Researcher: The target is an HPt domain-containing protein from Methylobacteriaceae, possibly just one domain of it: MNELAAAEPGFTPSAVFDADALTELEGLFGRPRLMDLLGVLDREIVLRLDPPADESAQLARDAHVLVSSSGALAFGDLSSACSALEQACLRGGDIAAQLGTAVHAARHARLAIATLRGV

The starting binder is a nanobody, numbered sequentially rather than by an antibody scheme: QLQLVESGGGLVQAGGSMRLSCAASGSFENYWMGWHRQAPGKQRELVAAISGGITFYDDSVKGRFTISRDNTKNTVYLQMNSLKVEDTAVYYCARAVLIGGPLTYYWGQGTQVTVSS

A model of the two together, with the target as the first chain:
Amino acid sequence: MNELAAAEPGFTPSAVFDADALTELEGLFGRPRLMDLLGVLDREIVLRLDPPADESAQLARDAHVLVSSSGALAFGDLSSACSALEQACLRGGDIAAQLGTAVHAARHARLAIATLRGV
Amino acid sequence: QLQLVESGGGLVQAGGSMRLSCAASGSFENYWMGWHRQAPGKQRELVAAISGGITFYDDSVKGRFTISRDNTKNTVYLQMNSLKVEDTAVYYCARAVLIGGPLTYYWGQGTQVTVSS
Repeated sequence: MNELAAAEPGFTPSAVFDADALTELEGLFGRPRLMDLLGVLDREIVLRLDPPADESAQLARDAHVLVSSSGALAFGDLSSACSALEQACLRGGDIAAQLGTAVHAARHARLAIATLRGV
Repeated sequence: QLQLVESGGGLVQAGGSMRLSCAASGSFENYWMGWHRQAPGKQRELVAAISGGITFYDDSVKGRFTISRDNTKNTVYLQMNSLKVEDTAVYYCARAVLIGGPLTYYWGQGTQVTVSS
């Protein structure tokens, strides 16, 4: 459990975000705009997982959105956790277990975003 | 063998609307798709981009332009409303590959948008 290291780029075995990928996106959008996009992801996480939907169909749709939005900003752990959650919802898997994993990944992503944005 | 083919450009009066389309071959997964423009004598600039439900707009077009994507057709659209003379440019569709090394751009040939007063 290296949760304190999750905000340190290039430190953990399973990084919360890919720092090299974010550097590339900074080149594309500029730093102020990248910080705004990270804010969008933070708000999407809250909207869809705090609290999560009770219905599995809605939860699957919310997870689907987060797979794509977190992936677009190089938050691979959250993207993978949301992919597993979506599959559990669609195929009758262990939704409670996958939701727990996704909520855990979401908490780390939000902390990392706050650190990256300086808030 | 990625191909990006733009369409929809042309001449329009100020205040008018126009929709650009960009049909792409190949997979869109984990790609940023976007529109850039280059006015005469200026550098190419990012106008709008979309990936995974995340959108970006340059301040000069915010509220007037909308980027969207149809994954079933591998097509990206730029809806341009309330057009101004300063929007006159060649508009290029682009795909930026984020995974696996330096950011790499793939460009279409461009489509001219001319806004007359």

Where do they meet?

Modeller: On a mostly helical target surface, where hydrophobic L25, L28, F29, L37 and L73 lie alongside charged E24 and R33. All the structures and binding outcomes here are computed, not measured.

Researcher: Would S51→P + Y105→F be a step backward for this binder?

Modeller: Yes, predicted binding worsens sharply. Originally, S51 in CDR2 grazes target A72, and Y105 in CDR3 rests against target L28. The variant cannot be placed reliably. Proline may distort CDR2, but either substitution could be responsible.

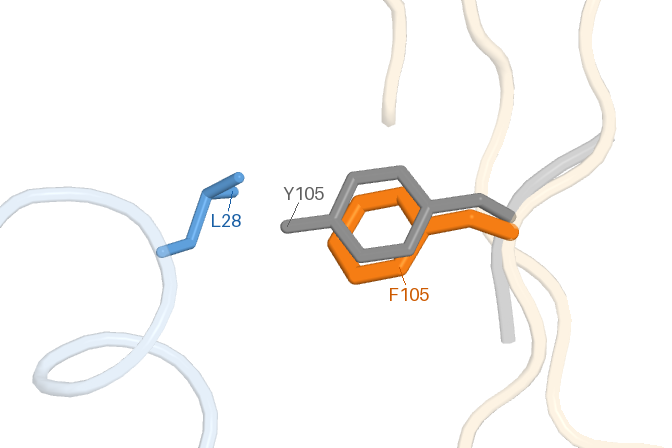
Y105→F overlaid on the earlier pose near target L28, with the old side chain gray, the new one orange and target residues blue. In every panel, a dashed line is a polar contact in that particular model; the description keeps to bonds found in a majority of the models.

Researcher: Would the P102→R variant be a stronger or a weaker candidate?

Modeller: Stronger, the prediction suggests. The CDR3 proline only brushes target E24, whereas arginine lies against it, plausibly helped by their opposite charges. Binder I54 also gains contact with target L73. This becomes the best design so far, and the base for what follows.

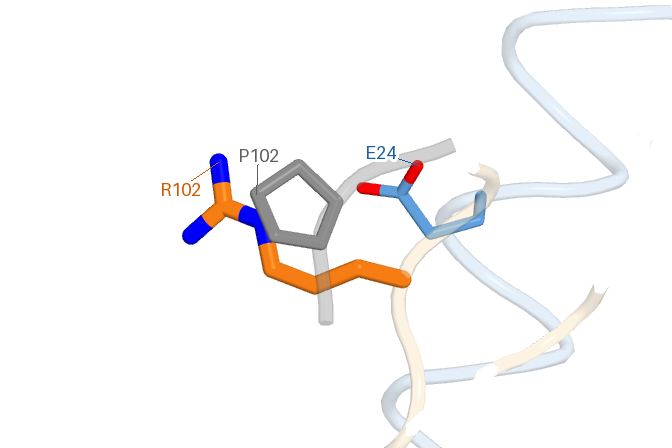
P102→R beside target E24.

Researcher: Can you tell me whether L103→Y improves or worsens binding?

Modeller: It is predicted to worsen it. In CDR3, L103 contacts target E24, L25 and L28. Tyrosine keeps the backbone hydrogen bond to E24 and adds a bond to target A72's backbone, but both it and binder Y105 lose L28. That hydrophobic contact may matter more than the gains.

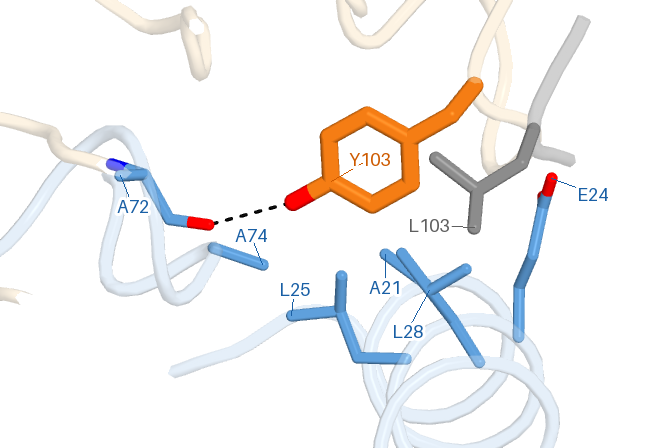
L103→Y among target E24, L25, L28 and A72.

Researcher: Would W32→R + G101→R be a step backward?

Modeller: Yes, a large one in predicted binding, leaving no dependable pose. W32 in CDR1 sits against target L25, F29 and A72 and hydrogen-bonds to A72's backbone, while G101 in CDR3 skims the target around D20 and E24. Burying a charge in place of tryptophan is probably costly, though the effects cannot be separated.

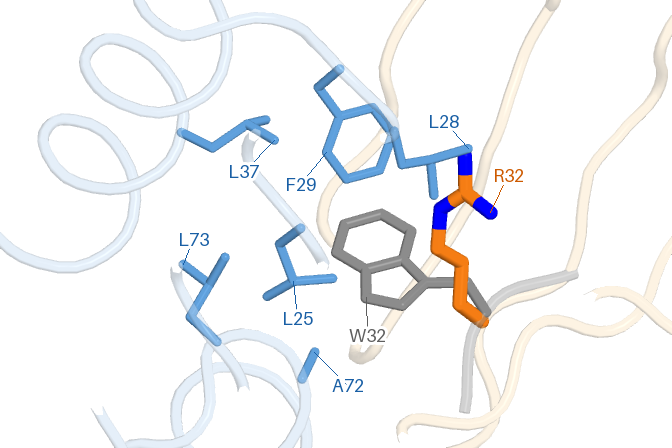
W32→R overlaid on the earlier pose near target L25, F29 and A72.

Researcher: Would N30→D + G52→E make a stronger or a weaker candidate?

Modeller: Much weaker, as modelled, with no trustworthy placement. Beforehand, N30 in CDR1 lightly touches target G71, and G52 in CDR2 skirts target V65, S68 and S69. Glutamate may not fit there, or the added negative charges may be unwelcome.

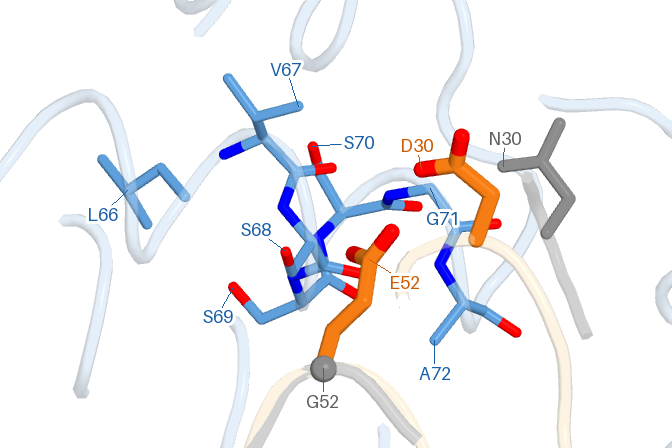
N30→D + G52→E overlaid on the earlier pose along target L66 to A72.

Researcher: Does F56→Y + L103→M improve or worsen binding?

Modeller: It worsens predicted binding. Tyrosine in CDR2 keeps phenylalanine's contacts with target F29 and R33. Methionine still meets target E24 but loses the backbone hydrogen bond to it, along with target L25 and L28. That points toward position 103 without clearing the tyrosine.

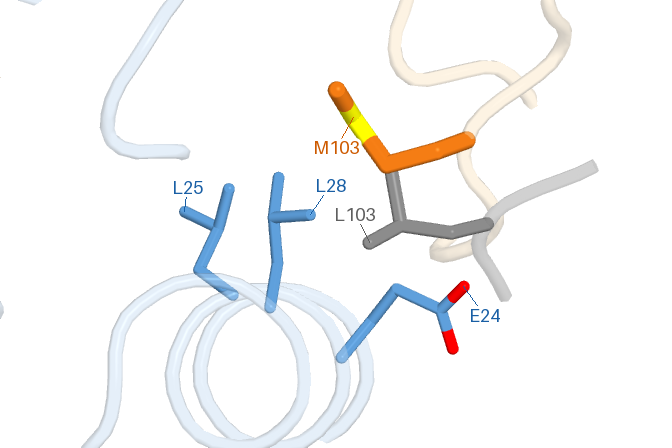
L103→M beside target E24, L25 and L28.

Researcher: Would I54→T set the binder back?

Modeller: Yes, computed binding falls steeply. This CDR2 isoleucine nestles against target L37, S69 and L73, while threonine only grazes L37 and S69. A smaller, more polar side chain probably leaves the hydrophobic patch poorly covered.

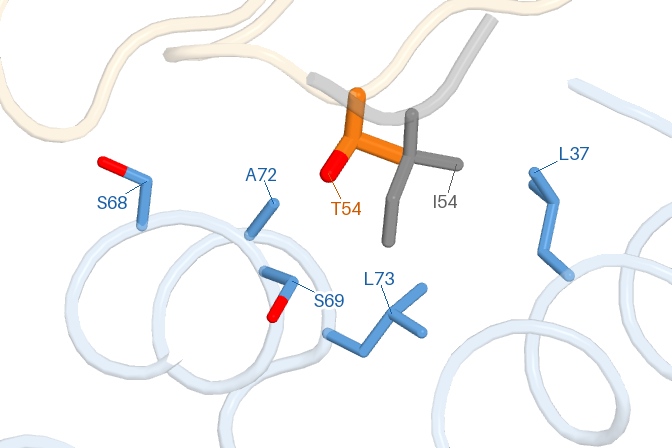
I54→T near target L37, S69 and L73.

Researcher: Would the S51→A variant be stronger or weaker?

Modeller: Stronger, by prediction, so it is carried forward. Both residues just brush target A72. Elsewhere, binder L98 gains target A74 and binder Y105 loses target L28. These contacts do not clearly explain the gain.

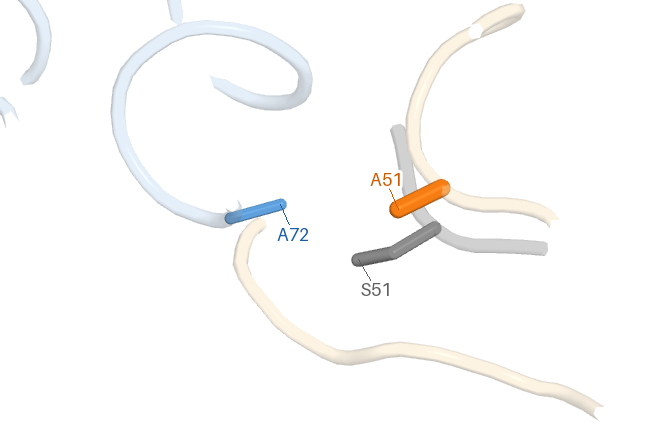
S51→A beside target A72.

Researcher: Can you tell me whether G53→A helps or hurts?

Modeller: It helps predicted binding and joins the best design so far. The CDR2 glycine has no lasting target contact, whereas alanine rests against target E44 and hydrogen-bonds through its backbone to target S69. The methyl group may both fill space and steady the loop.

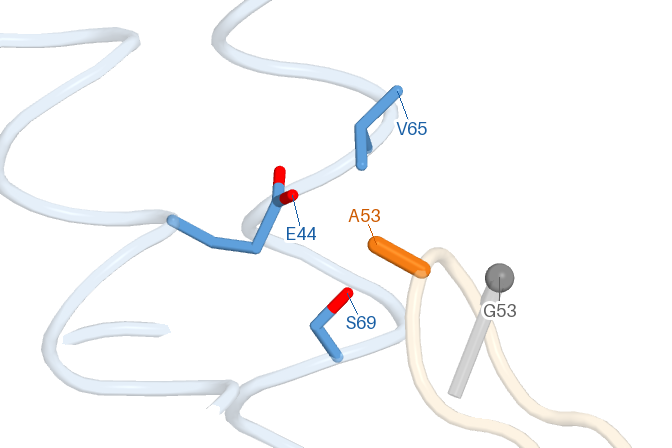
G53→A with target E44, V65 and S69.

Researcher: Would I99→S be a step backward?

Modeller: No, the prediction is more like standing still, so I99 stays. Neither side chain at this CDR3 position engages the target consistently, which may explain the tolerance, although binder E29 loses contact with target V67.

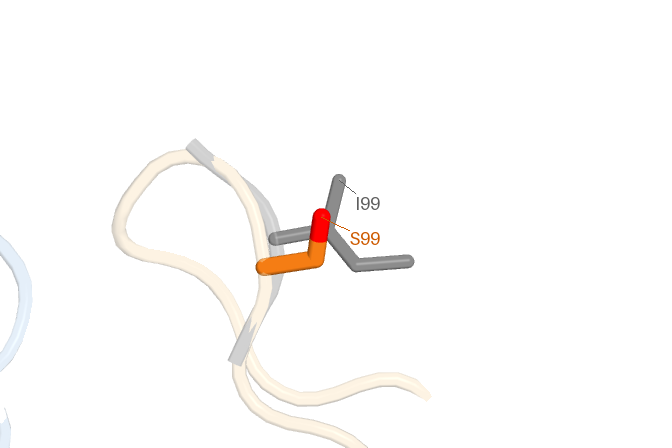
I99→S, with no target residue near enough to draw.

Researcher: Would I54→M give a stronger or a weaker candidate?

Modeller: Neither; it is modelled as equivalent, and isoleucine stays. I54 now contacts target L37, V40, L41, S69 and L73, and methionine keeps all but L41, while binder W32 trades target L25 for L37. Another sizeable hydrophobic side chain apparently serves.

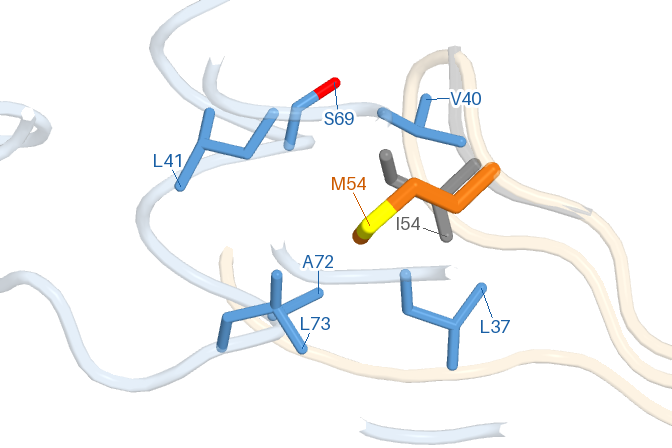
I54→M among target L37, V40, L41, S69 and L73.

Researcher: Does I54→S improve or worsen binding?

Modeller: It is expected to worsen it. Serine loses target L41 and barely reaches isoleucine's other partners. Binder W32 makes the same trade as with methionine, so lost hydrophobic bulk is the likelier cause, as with threonine.

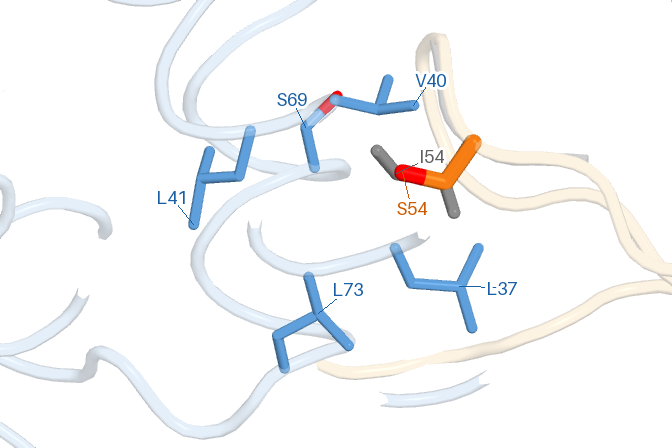
I54→S among target L37, V40, L41, S69 and L73.

Researcher: Would E29→L be a step backward?

Modeller: No, predicted binding holds level, and E29 stays. This CDR1 glutamate lies against target V67, while leucine finds no steady partner. That contact seems to contribute little.

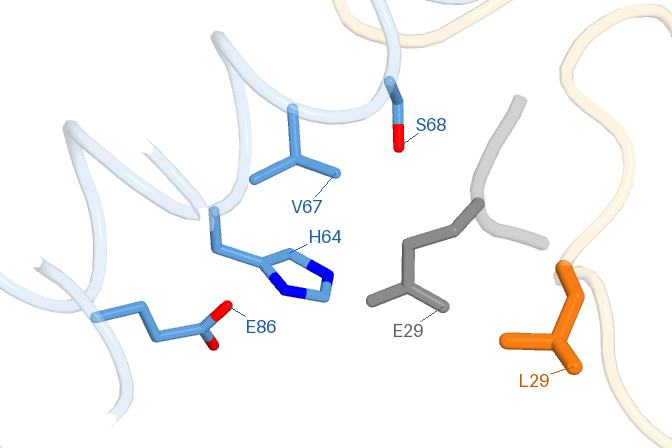
E29→L near target H64, V67, S68 and E86.

Researcher: Would the F56→L variant be stronger or weaker?

Modeller: Far weaker, the prediction says. Leucine still meets target F29 and R33, but binder W32, L46 and I54 lose target L25, L28 and L41, respectively. The aromatic ring may help seat the wider interface.

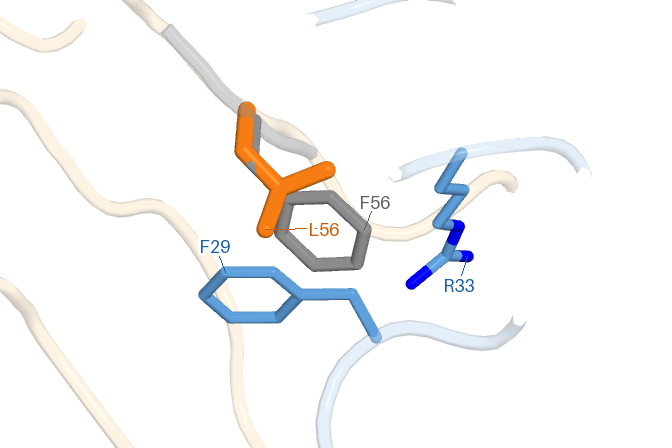
F56→L beside target F29 and R33.

Researcher: Can you tell me whether E29→D improves or worsens binding?

Modeller: Neither; it looks neutral in the prediction and is not kept. The shorter aspartate gives up target V67 and only grazes target H64, again suggesting a tolerant position.

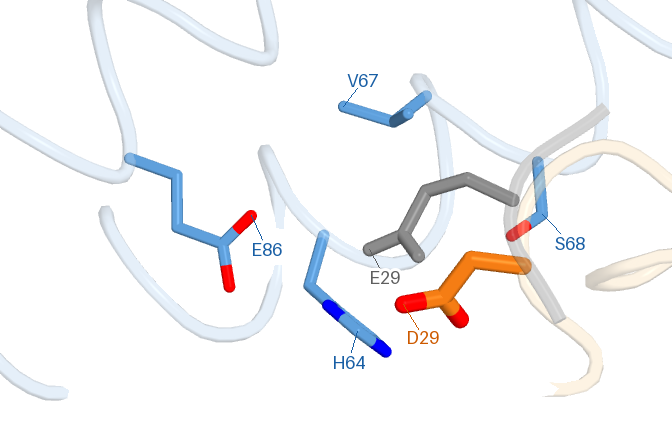
E29→D near target H64, V67, S68 and E86.

Researcher: Would F28→I + Y57→T set the binder back?

Modeller: No, it is a predicted step forward, and both are kept. Position 28 in CDR1 has no stable target contact before or after, and position 57 in CDR2 keeps its backbone hydrogen bond to target R33. Binder E29 exchanges target V67 for a hydrogen bond to H64, and binder W32 loses target L25. The cause is unclear, and neither substitution can take the credit alone.

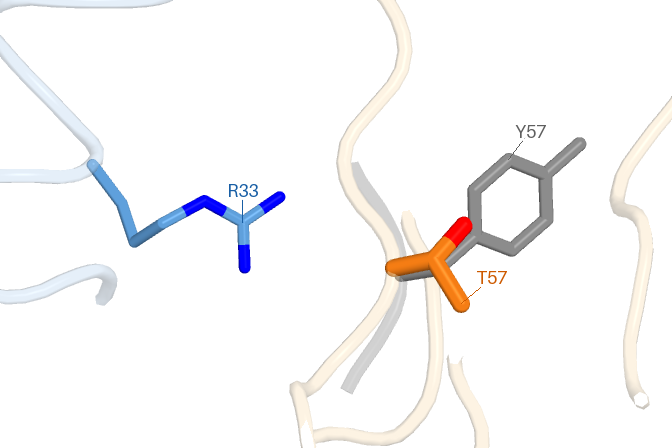
Y57→T beside target R33.

Researcher: Would L103→W make a stronger or a weaker candidate?

Modeller: Weaker, as modelled. Tryptophan retains target E24 and L25 and reaches A21 and A72 but, like tyrosine and methionine, misses target L28. Binder I54 and L98 also lose target L73 and L25, respectively. Leucine's shape seems to fit better than extra bulk does.

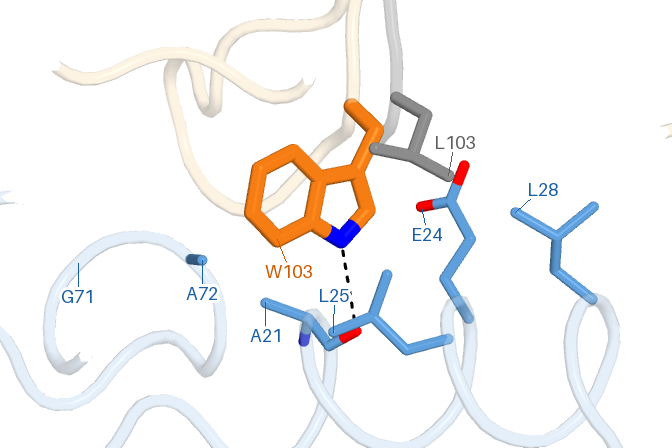
L103→W among target A21, E24, L25, L28 and A72.

Researcher: Does F56→Q + R102→N improve or worsen binding?

Modeller: It greatly worsens predicted binding, and no convincing pose emerges. It removes both the ring against target F29 and R33 and the salt bridge that binder R102 now makes with target E24. Either loss could matter.

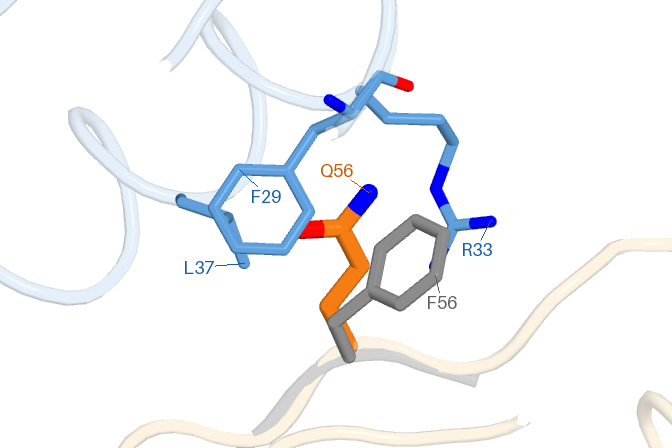
F56→Q overlaid on the earlier pose near target F29, R33 and L37.

Researcher: Which design ranks highest overall?

Modeller: The one carrying F28→I + S51→A + G53→A + Y57→T + P102→R. It is predicted to bind far better than the start, with a confidently modelled interface: QLQLVESGGGLVQAGGSMRLSCAASGSIENYWMGWHRQAPGKQRELVAAIAGAITFTDDSVKGRFTISRDNTKNTVYLQMNSLKVEDTAVYYCARAVLIGGRLTYYWGQGTQVTVSS

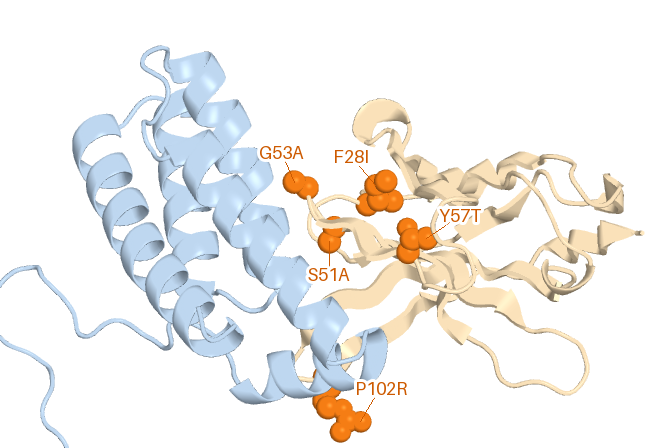
The final complex, with the target pale blue, the binder pale orange and side chains that differ from the start as orange spheres.

Researcher: What does this target want from a binder?

Modeller: The predictions favor a closely fitted hydrophobic core. That means isoleucine or methionine at binder position 54 against target L37, V40 and L73, phenylalanine at 56 against target F29 and R33, and leucine at 103 against target L25 and L28. Tryptophan at 32, against target F29 and A72, probably belongs too, though it is never changed alone.

Around that core, they favor alanine at 51 and 53 and arginine at 102 opposite target E24, while binder D59 forms a salt bridge with target R33. Binder positions 29 and 99 appear tolerant. They disfavor small polar residues at 54, leucine at 56 and large aromatics at 103, even when those add hydrogen bonds. Proline at 51 and new charges at 30, 32, 52 or 101 also warrant caution, though that evidence comes only from paired substitutions.